The target is a response regulatory domain-containing protein from Spirochaetales. Its site spans two helical stretches and their adjoining loops, with a hydrophobic patch bordered by charged side chains.

Target sequence: MKTIRNVLILVDEADTIKEVGRQLASYMAPVHVAIVDAADFAATDLLPADAYFLGCQEPHPARFCEVERVLKGINLAGRPCGLFTLSSKSAIEYLRSISQDAELAVFSEPLFFESLKPVDRAPKVKAWVHAVLGRS

The starting design, a helical minibinder of 71 residues: NNSVEELLRQIRKYFKKNAAYFEKYPEDIEGVEQLIRVARQYVEEEGSEEAMKLYEELEKEIKELMRRFRQ

Here is the predicted structure of the unmutated complex.
């Protein structure tokens, strides 16, 4: 599990969260990345991934209902996970709770995208992605 | 409404798509087995006769493949 070849990015329906997800993926080459809207989530999307990024703006988004239910019953222990949102601490608390249900190795620092000055977003988000994936 | 049936169909599709991979790497089927256990829980809580039938068919398919790996 040391080599990360596949990443799953789960996002809610908010266009800005999806845009952040695409930005995260742009820093992950040569990793294969699947960006999945939670409304289109299939439980089997979890299986090939070596690392996970979960993002939403509101806690308990309706579209995450199936994600929550599956994560309660599966063990993904040791796989890295990064949590992101635009500005919502409660969304991060929600995402941490469901990630911990599956024993994901949640990176200690979540990403609050809107807390970053625009000039800092590219370098700081890139550094954060690399930190979650265990790159220097 | 039919989240149980959708889960079972997703597992079956994934398993069939990756059957050759699992013949080569049988230890990696553990994730599929975990999702089958999730699906069983769904069936017991909210399932129908149709969902139970799909669950039974899926379990048979996976057991057959597992026998091939062990032999």
């Amino acid at each position: 599990m040391k080599t990360i070849r596949n990443v799953l990015i789960l996002v809610d329906e908010a266009d800005t969260i999806k845009e952040v997800g695409r930005q995260l993926a742009s820093y992950m080459a040569p990793v294969h990345v699947a960006i999945v809207d939670a409304a289109d989530f299939a439980a089997t999307d979890l299986l090939p991934a070596d690392a996970y990024f979960l993002g939403c703006q509101e806690p308990h988004p309706a579209r995450f209902c199936e994600v929550e239910r599956v994560l309660k019953g599966i063990n993904l222990a040791g796989r890295p996970c990064g949590l992101f949102t635009l500005s919502s601490k409660s969304a991060i608390e929600y995402l941490r709770s469901i990630s911990q249900d599956a024993e994901l190795a949640v990176f200690s620092e979540p990403l609050f995208f809107e807390s970053l000055k625009p000039v800092d977003r590219a370098p700081k988000v890139k550094a954060w992605v690399h930190a979650v994936l265990g790159r220097s | 409404n039919n989240s149980v049936e959708e889960l079972l169909r997703q597992i079956r599709k994934y398993f069939k798509k990756n059957a050759a991979y699992f013949e080569k790497y049988p230890e990696d089927i553990e994730g599929v087995e975990q999702l089958i256990r999730v699906a069983r829980q769904y069936v017991e809580e909210e399932g129908s006769e149709e969902a139970m039938k799909l669950y039974e068919e899926l379990e048979k398919e996976i057991k057959e493949l597992m026998r091939r790996f062990r032999q």

All structures and outcomes here come from computation, not from an assay. Each round mutates the incumbent, the best design so far, and is judged against it. Residues belong to the binder unless marked as the target's.

At the start, Q10 in helix 1 rests against target A42 and hydrogen-bonds to the backbone of target A43, while Y14 covers target T44 and L47. In helix 2, Q34 meets target I74 and N75, hydrogen-bonding to the latter's backbone. L35 sits among target A43, T44, L47 and I74, and V38 faces target G73. Y42 lies against target R69, which also forms salt bridges with the binder's E45 and E46.

Round 1 tests Y42Q in helix 2. With this mutation, predicted binding comes out weaker than for the incumbent. Glutamine still touches target R69 and even adds a hydrogen bond to it, but this apparently cannot replace the broad face of an aromatic ring. Y42 stays.

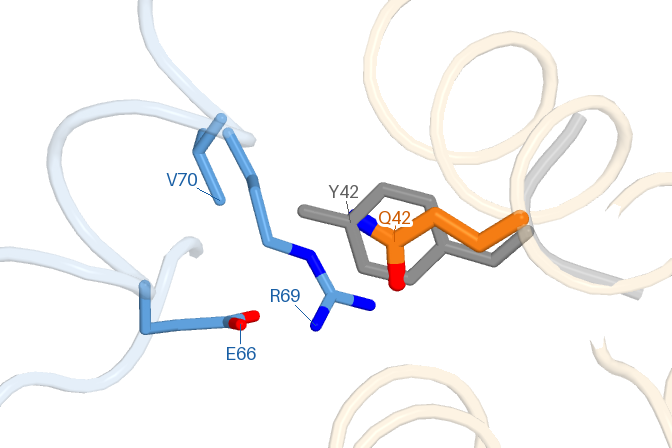
Y42Q beside target E66, R69 and V70, with the old side chain gray, the new one orange and target residues blue. In every panel, a dashed line is a polar contact in that particular model; a bond that most other predictions lack is treated as absent in the text.

Round 2 pairs Y14V in helix 1 with E46D in helix 2. Due to these mutations, the modelled interaction is undermined. The binder shifts its pose, V14 keeps target L47 but loses target T44, and D46 forms no salt bridge with target R69. Both side chains are shorter, so lost reach at either could be responsible. Neither is kept.

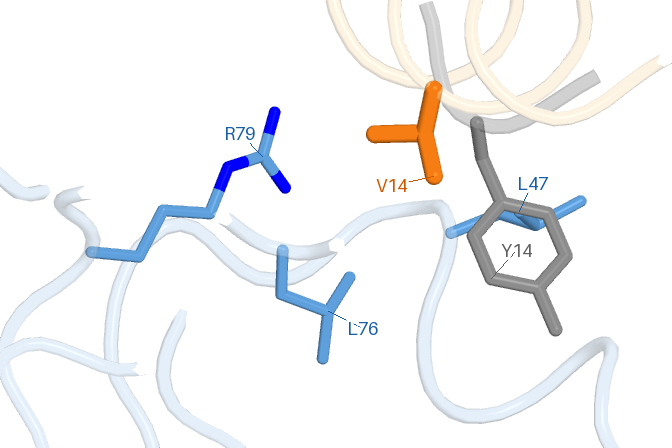
Y14V with target L47, L76 and R79, the old binder overlaid on the new pose.

Round 3 combines Y14I with V38L in helix 2. In silico, the pair should lower affinity sharply. In an altered pose, I14 touches target L47 and R79 instead of target T44 and L47, and L38 loses the contact with target G73. The two effects cannot be separated, and the incumbent stands.

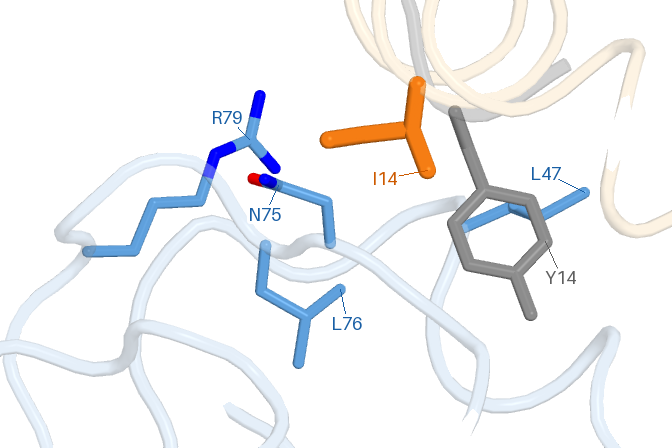
Y14I with target L47, N75, L76 and R79, the old binder overlaid on the new pose.

Round 4 introduces I11V in helix 1 and G31E in helix 2, which together are predicted to weaken binding greatly. I11 originally grazes target T44, and G31 grazes target L47; the variant has no reliable placement on the target. A charge beside a leucine may be costly, though trimming I11 could also contribute. Both are discarded.

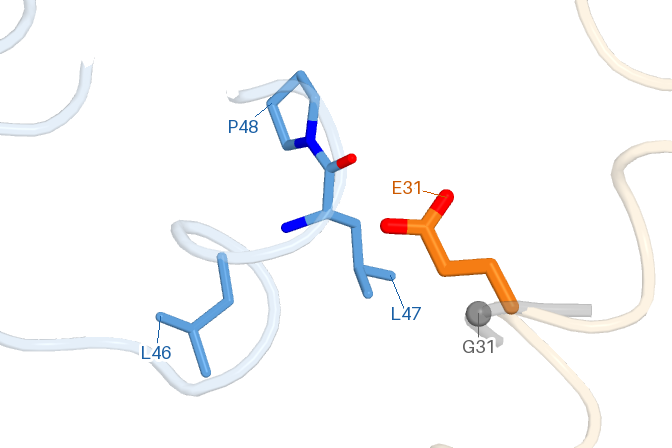
G31E with target L46, L47 and P48, the variant overlaid on the earlier design's pose.

Round 5 tries Y14H alone. For this variant, the interface is expected to bind far worse. Tyrosine's contacts with target T44 and L47 give way to an uncertain pose. Histidine is smaller and more polar, which suggests that merely having a ring is not enough for this patch. Y14 remains.

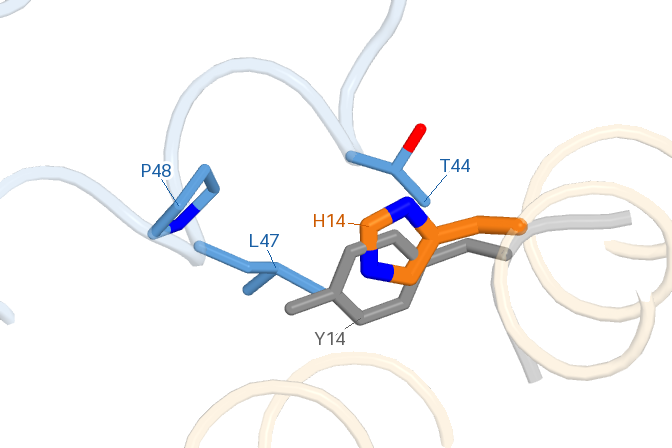
Y14H beside target T44, L47 and P48.

Round 6 tests G31I. With it, computed binding comes out far weaker. Glycine only brushes target L47, and with isoleucine the binder cannot be placed with confidence. Since a hydrophobic replacement fares badly even beside a leucine, the likely problem is lack of room. G31 is retained.

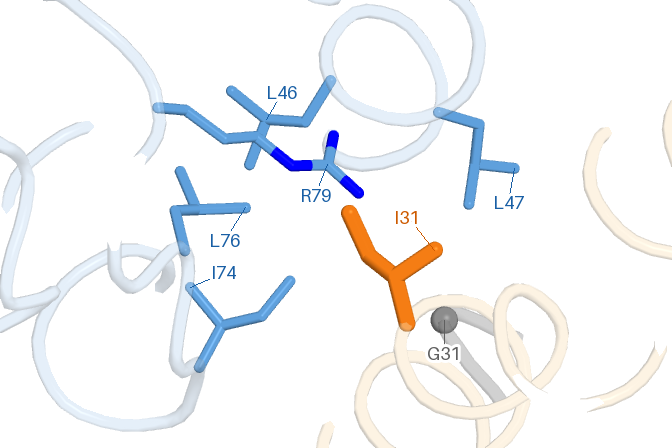
G31I beside target L46, L47, I74, L76 and R79.

Round 7 makes Q41R and Y42W in helix 2. Due to these mutations, the predicted interaction is reinforced. Where tyrosine meets only target R69, tryptophan spreads across target E66, R69 and V70. R41 lightly touches target K72 and G73, whereas glutamine has no lasting contact. The larger ring plausibly helps by covering more surface, but neither mutation is tested alone. Both enter the new incumbent.

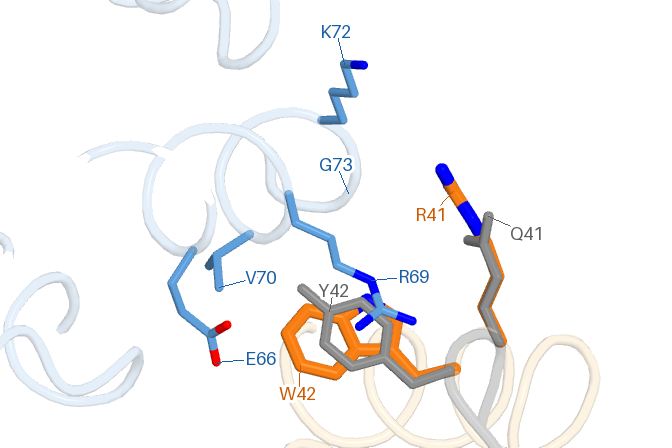
Y42W and Q41R beside target E66, R69, V70, K72 and G73.

Round 8 combines I11H with the reversion R41Q. In silico, these should lower affinity greatly. The incumbent's light contacts, I11 with target T44 and R41 with target K72 and G73, give way to an unsettled pose. Histidine may fit poorly in isoleucine's space, and losing arginine may add to the cost. Neither is adopted.

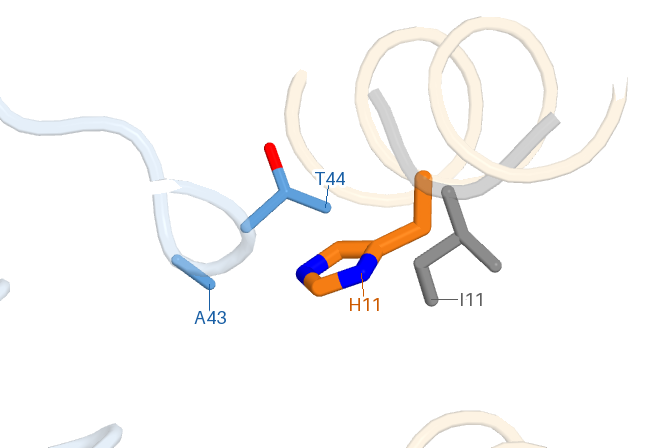
I11H with target A43 and T44, the variant overlaid on the earlier design's pose.

Round 9 brings S3E in the N-terminal loop and Q34H in helix 2, together predicted to weaken binding severely. In the incumbent, S3 hydrogen-bonds to target R69 and Q34 to the backbone of target N75. The variant has no dependable pose. Disturbing either bond could explain this, and both mutations are dropped.

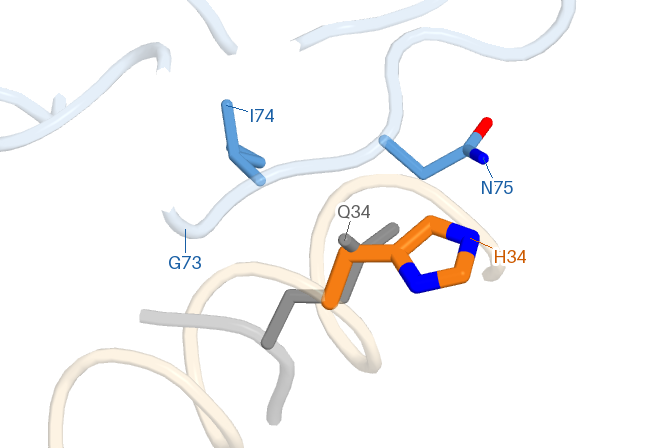
Q34H beside target G73, I74 and N75.

Round 10 tests Q10R in helix 1. For this variant, the modelled interface binds worse. Arginine still lies against target A42 but lacks the hydrogen bond to the backbone of target A43. Glutamine's amide seems better matched to that backbone, so Q10 stays.

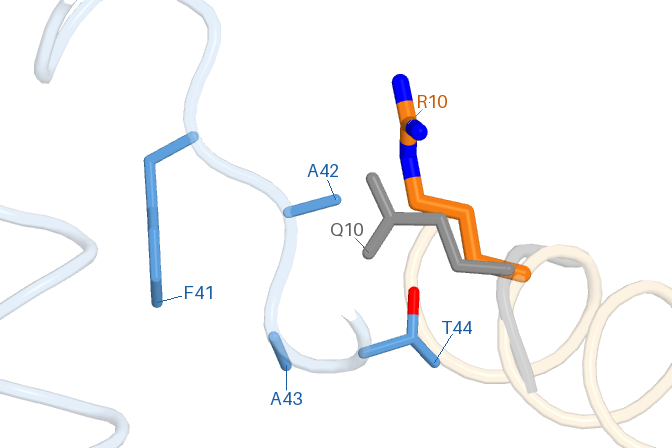
Q10R beside target F41, A42, A43 and T44.

Round 11 tries I11A. With it, predicted binding comes out far weaker. Both side chains only skim target T44, so the contacts do not explain the loss. Isoleucine's bulk may instead brace the binder's own helices. I11 is kept.

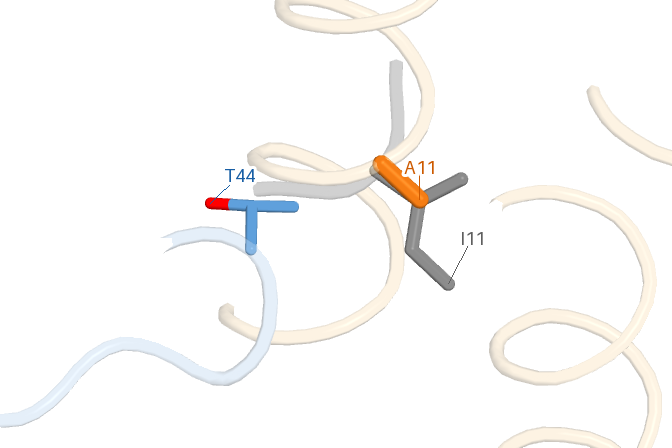
I11A beside target T44.

Round 12 makes V38I. Due to this mutation, the computed interaction is reinforced. Isoleucine keeps the contact with target G73 and also reaches target I74, although L35 loses touch with that residue. A glycine on the target leaves space that an extra methylene group probably helps fill. I38 joins the incumbent.

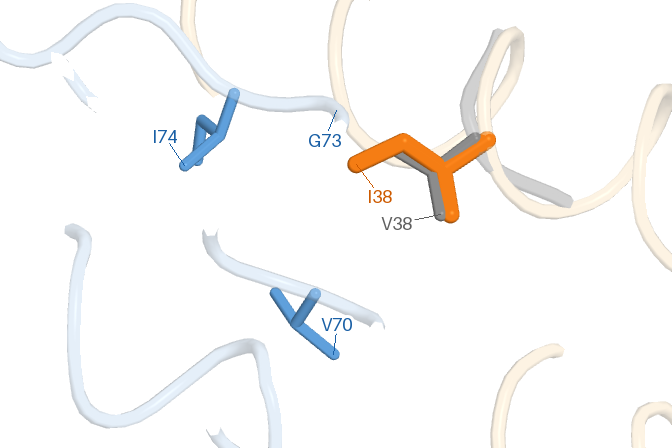
V38I beside target V70, G73 and I74.

Round 13 pairs I11T with D28E, in the loop before helix 2. In silico, they should lower affinity. T11 grazes target T44 just as isoleucine does, and neither acid at position 28 holds a target contact, but Q10 loses its hydrogen bond to target A43. A smaller, polar residue at position 11 may support helix 1 less well. The incumbent stands.

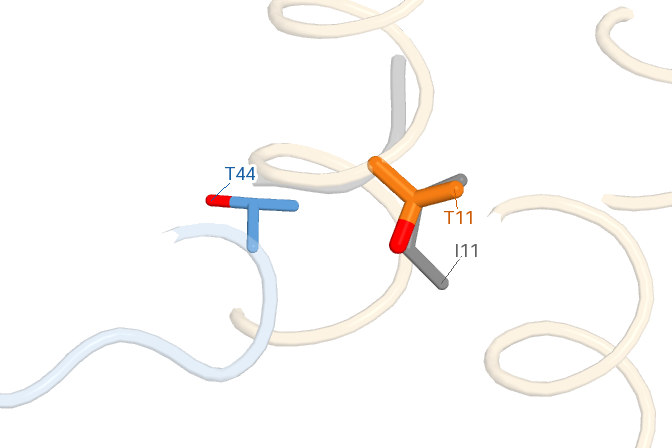
I11T beside target T44.

Round 14 combines D28E with I62V in helix 3, a pair predicted to leave binding about as it is. Neither position engages the target before or after, though L35 regains target I74. This tolerance points to I11T as the likelier cause of the previous loss. Neither mutation is carried forward.

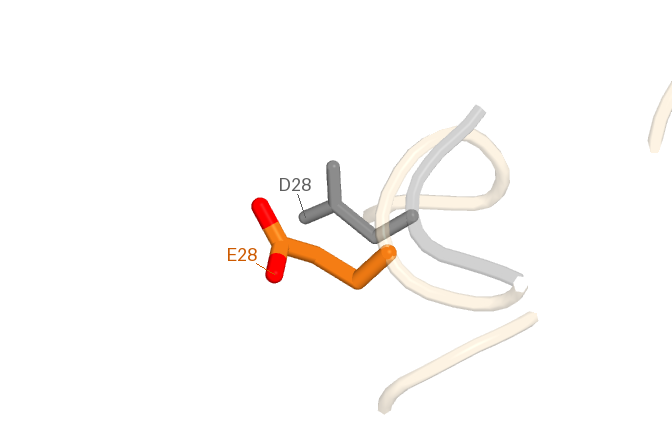
D28E, with no target residue near enough to be drawn.

Round 15 tests L35K in helix 2. For this variant, the interface is expected to bind far worse. Leucine nestles among target A43, T44 and L47, whereas the lysine variant finds no trustworthy pose. Burying a charge in this largely nonpolar patch is the probable penalty. L35 remains.

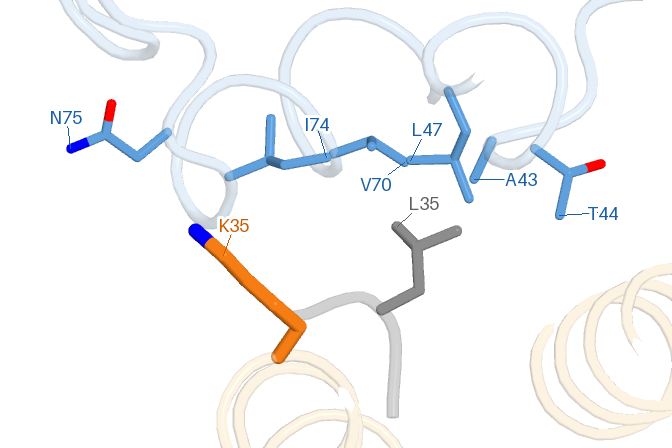
L35K with target A43, T44, L47, V70, I74 and N75, the variant overlaid on the earlier design's pose.

Round 16 joins D28E to V43A in helix 2. With these mutations, predicted binding comes out about equal to the incumbent's. Neither position makes a persistent target contact in either design. Elsewhere, L35 regains target I74 while Q10 loses its bond to target A43, changes that may offset each other. The incumbent is unchanged.

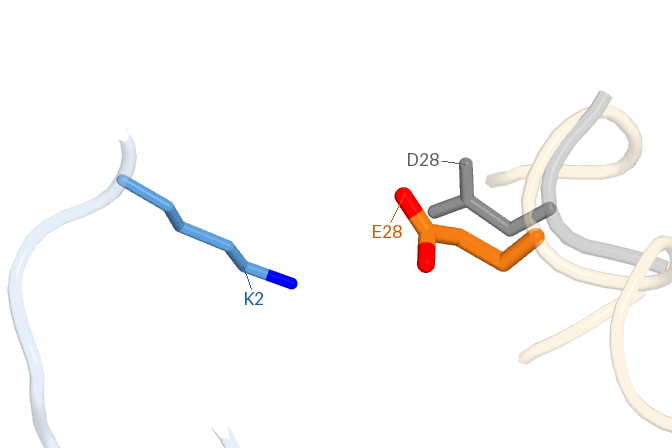
D28E with target K2.

Round 17 combines N2K in the N-terminal loop with I38L. Under these mutations, the modelled interaction is essentially undisturbed in strength. Unlike asparagine, K2 engages the target: it hydrogen-bonds to the backbone of target F41, rests on target E66, and bonds through its own backbone to target E66 and R69. L38 keeps target G73 and trades target I74 for target V70. L35 regains target I74 and R41 bonds to the backbone of target G73, but Q10's hydrogen bond and E45's salt bridge disappear. Gains and losses appear to cancel, and neither mutation is kept.

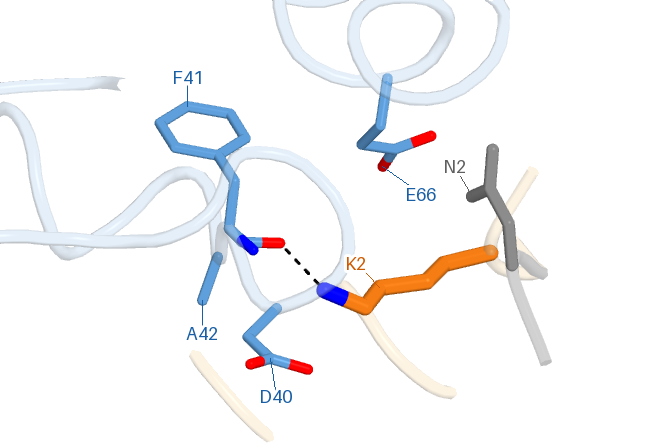
N2K beside target D40, F41, A42 and E66.

The best design is therefore the one from round 12, carrying Q41R, Y42W and V38I. It is predicted to bind far better than the start, and its interface is modelled with confidence.

Final sequence: NNSVEELLRQIRKYFKKNAAYFEKYPEDIEGVEQLIRIARRWVEEEGSEEAMKLYEELEKEIKELMRRFRQ

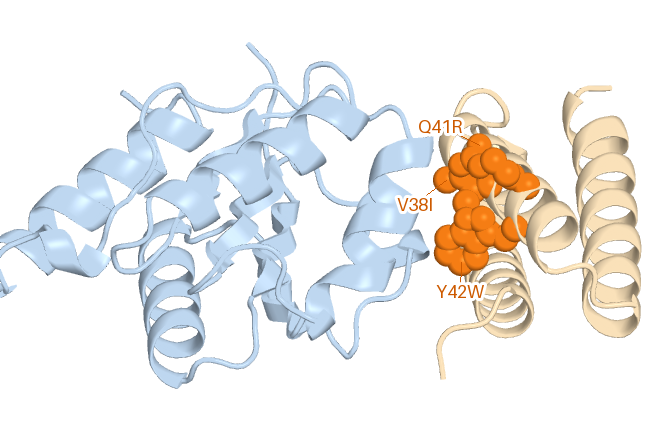
The final complex, with the target pale blue, the binder pale orange and side chains that differ from the start as orange spheres.

For this target, the predictions favor a hydrophobic center presented by two helices. Y14 supplies a large ring over target T44 and L47, with nonpolar L35 on the same patch. Position 38, over target G73, does better with isoleucine than valine, and leucine is tolerated in at least one combination. Position 42 favors an aromatic ring against target R69, with tryptophan, accompanied by R41, the best option tried. Around this center, the amides of Q10 and Q34 bond to the target's backbone and the acids E45 and E46 pair with target R69, though of these four only Q10 is tested alone.

The predictions argue against a charge at position 35, bulk at position 31, and smaller or more polar residues at positions 11, 14 and 42. They also favor leaving I11 and G31 in place: a residue that scarcely meets the target can still be costly to change.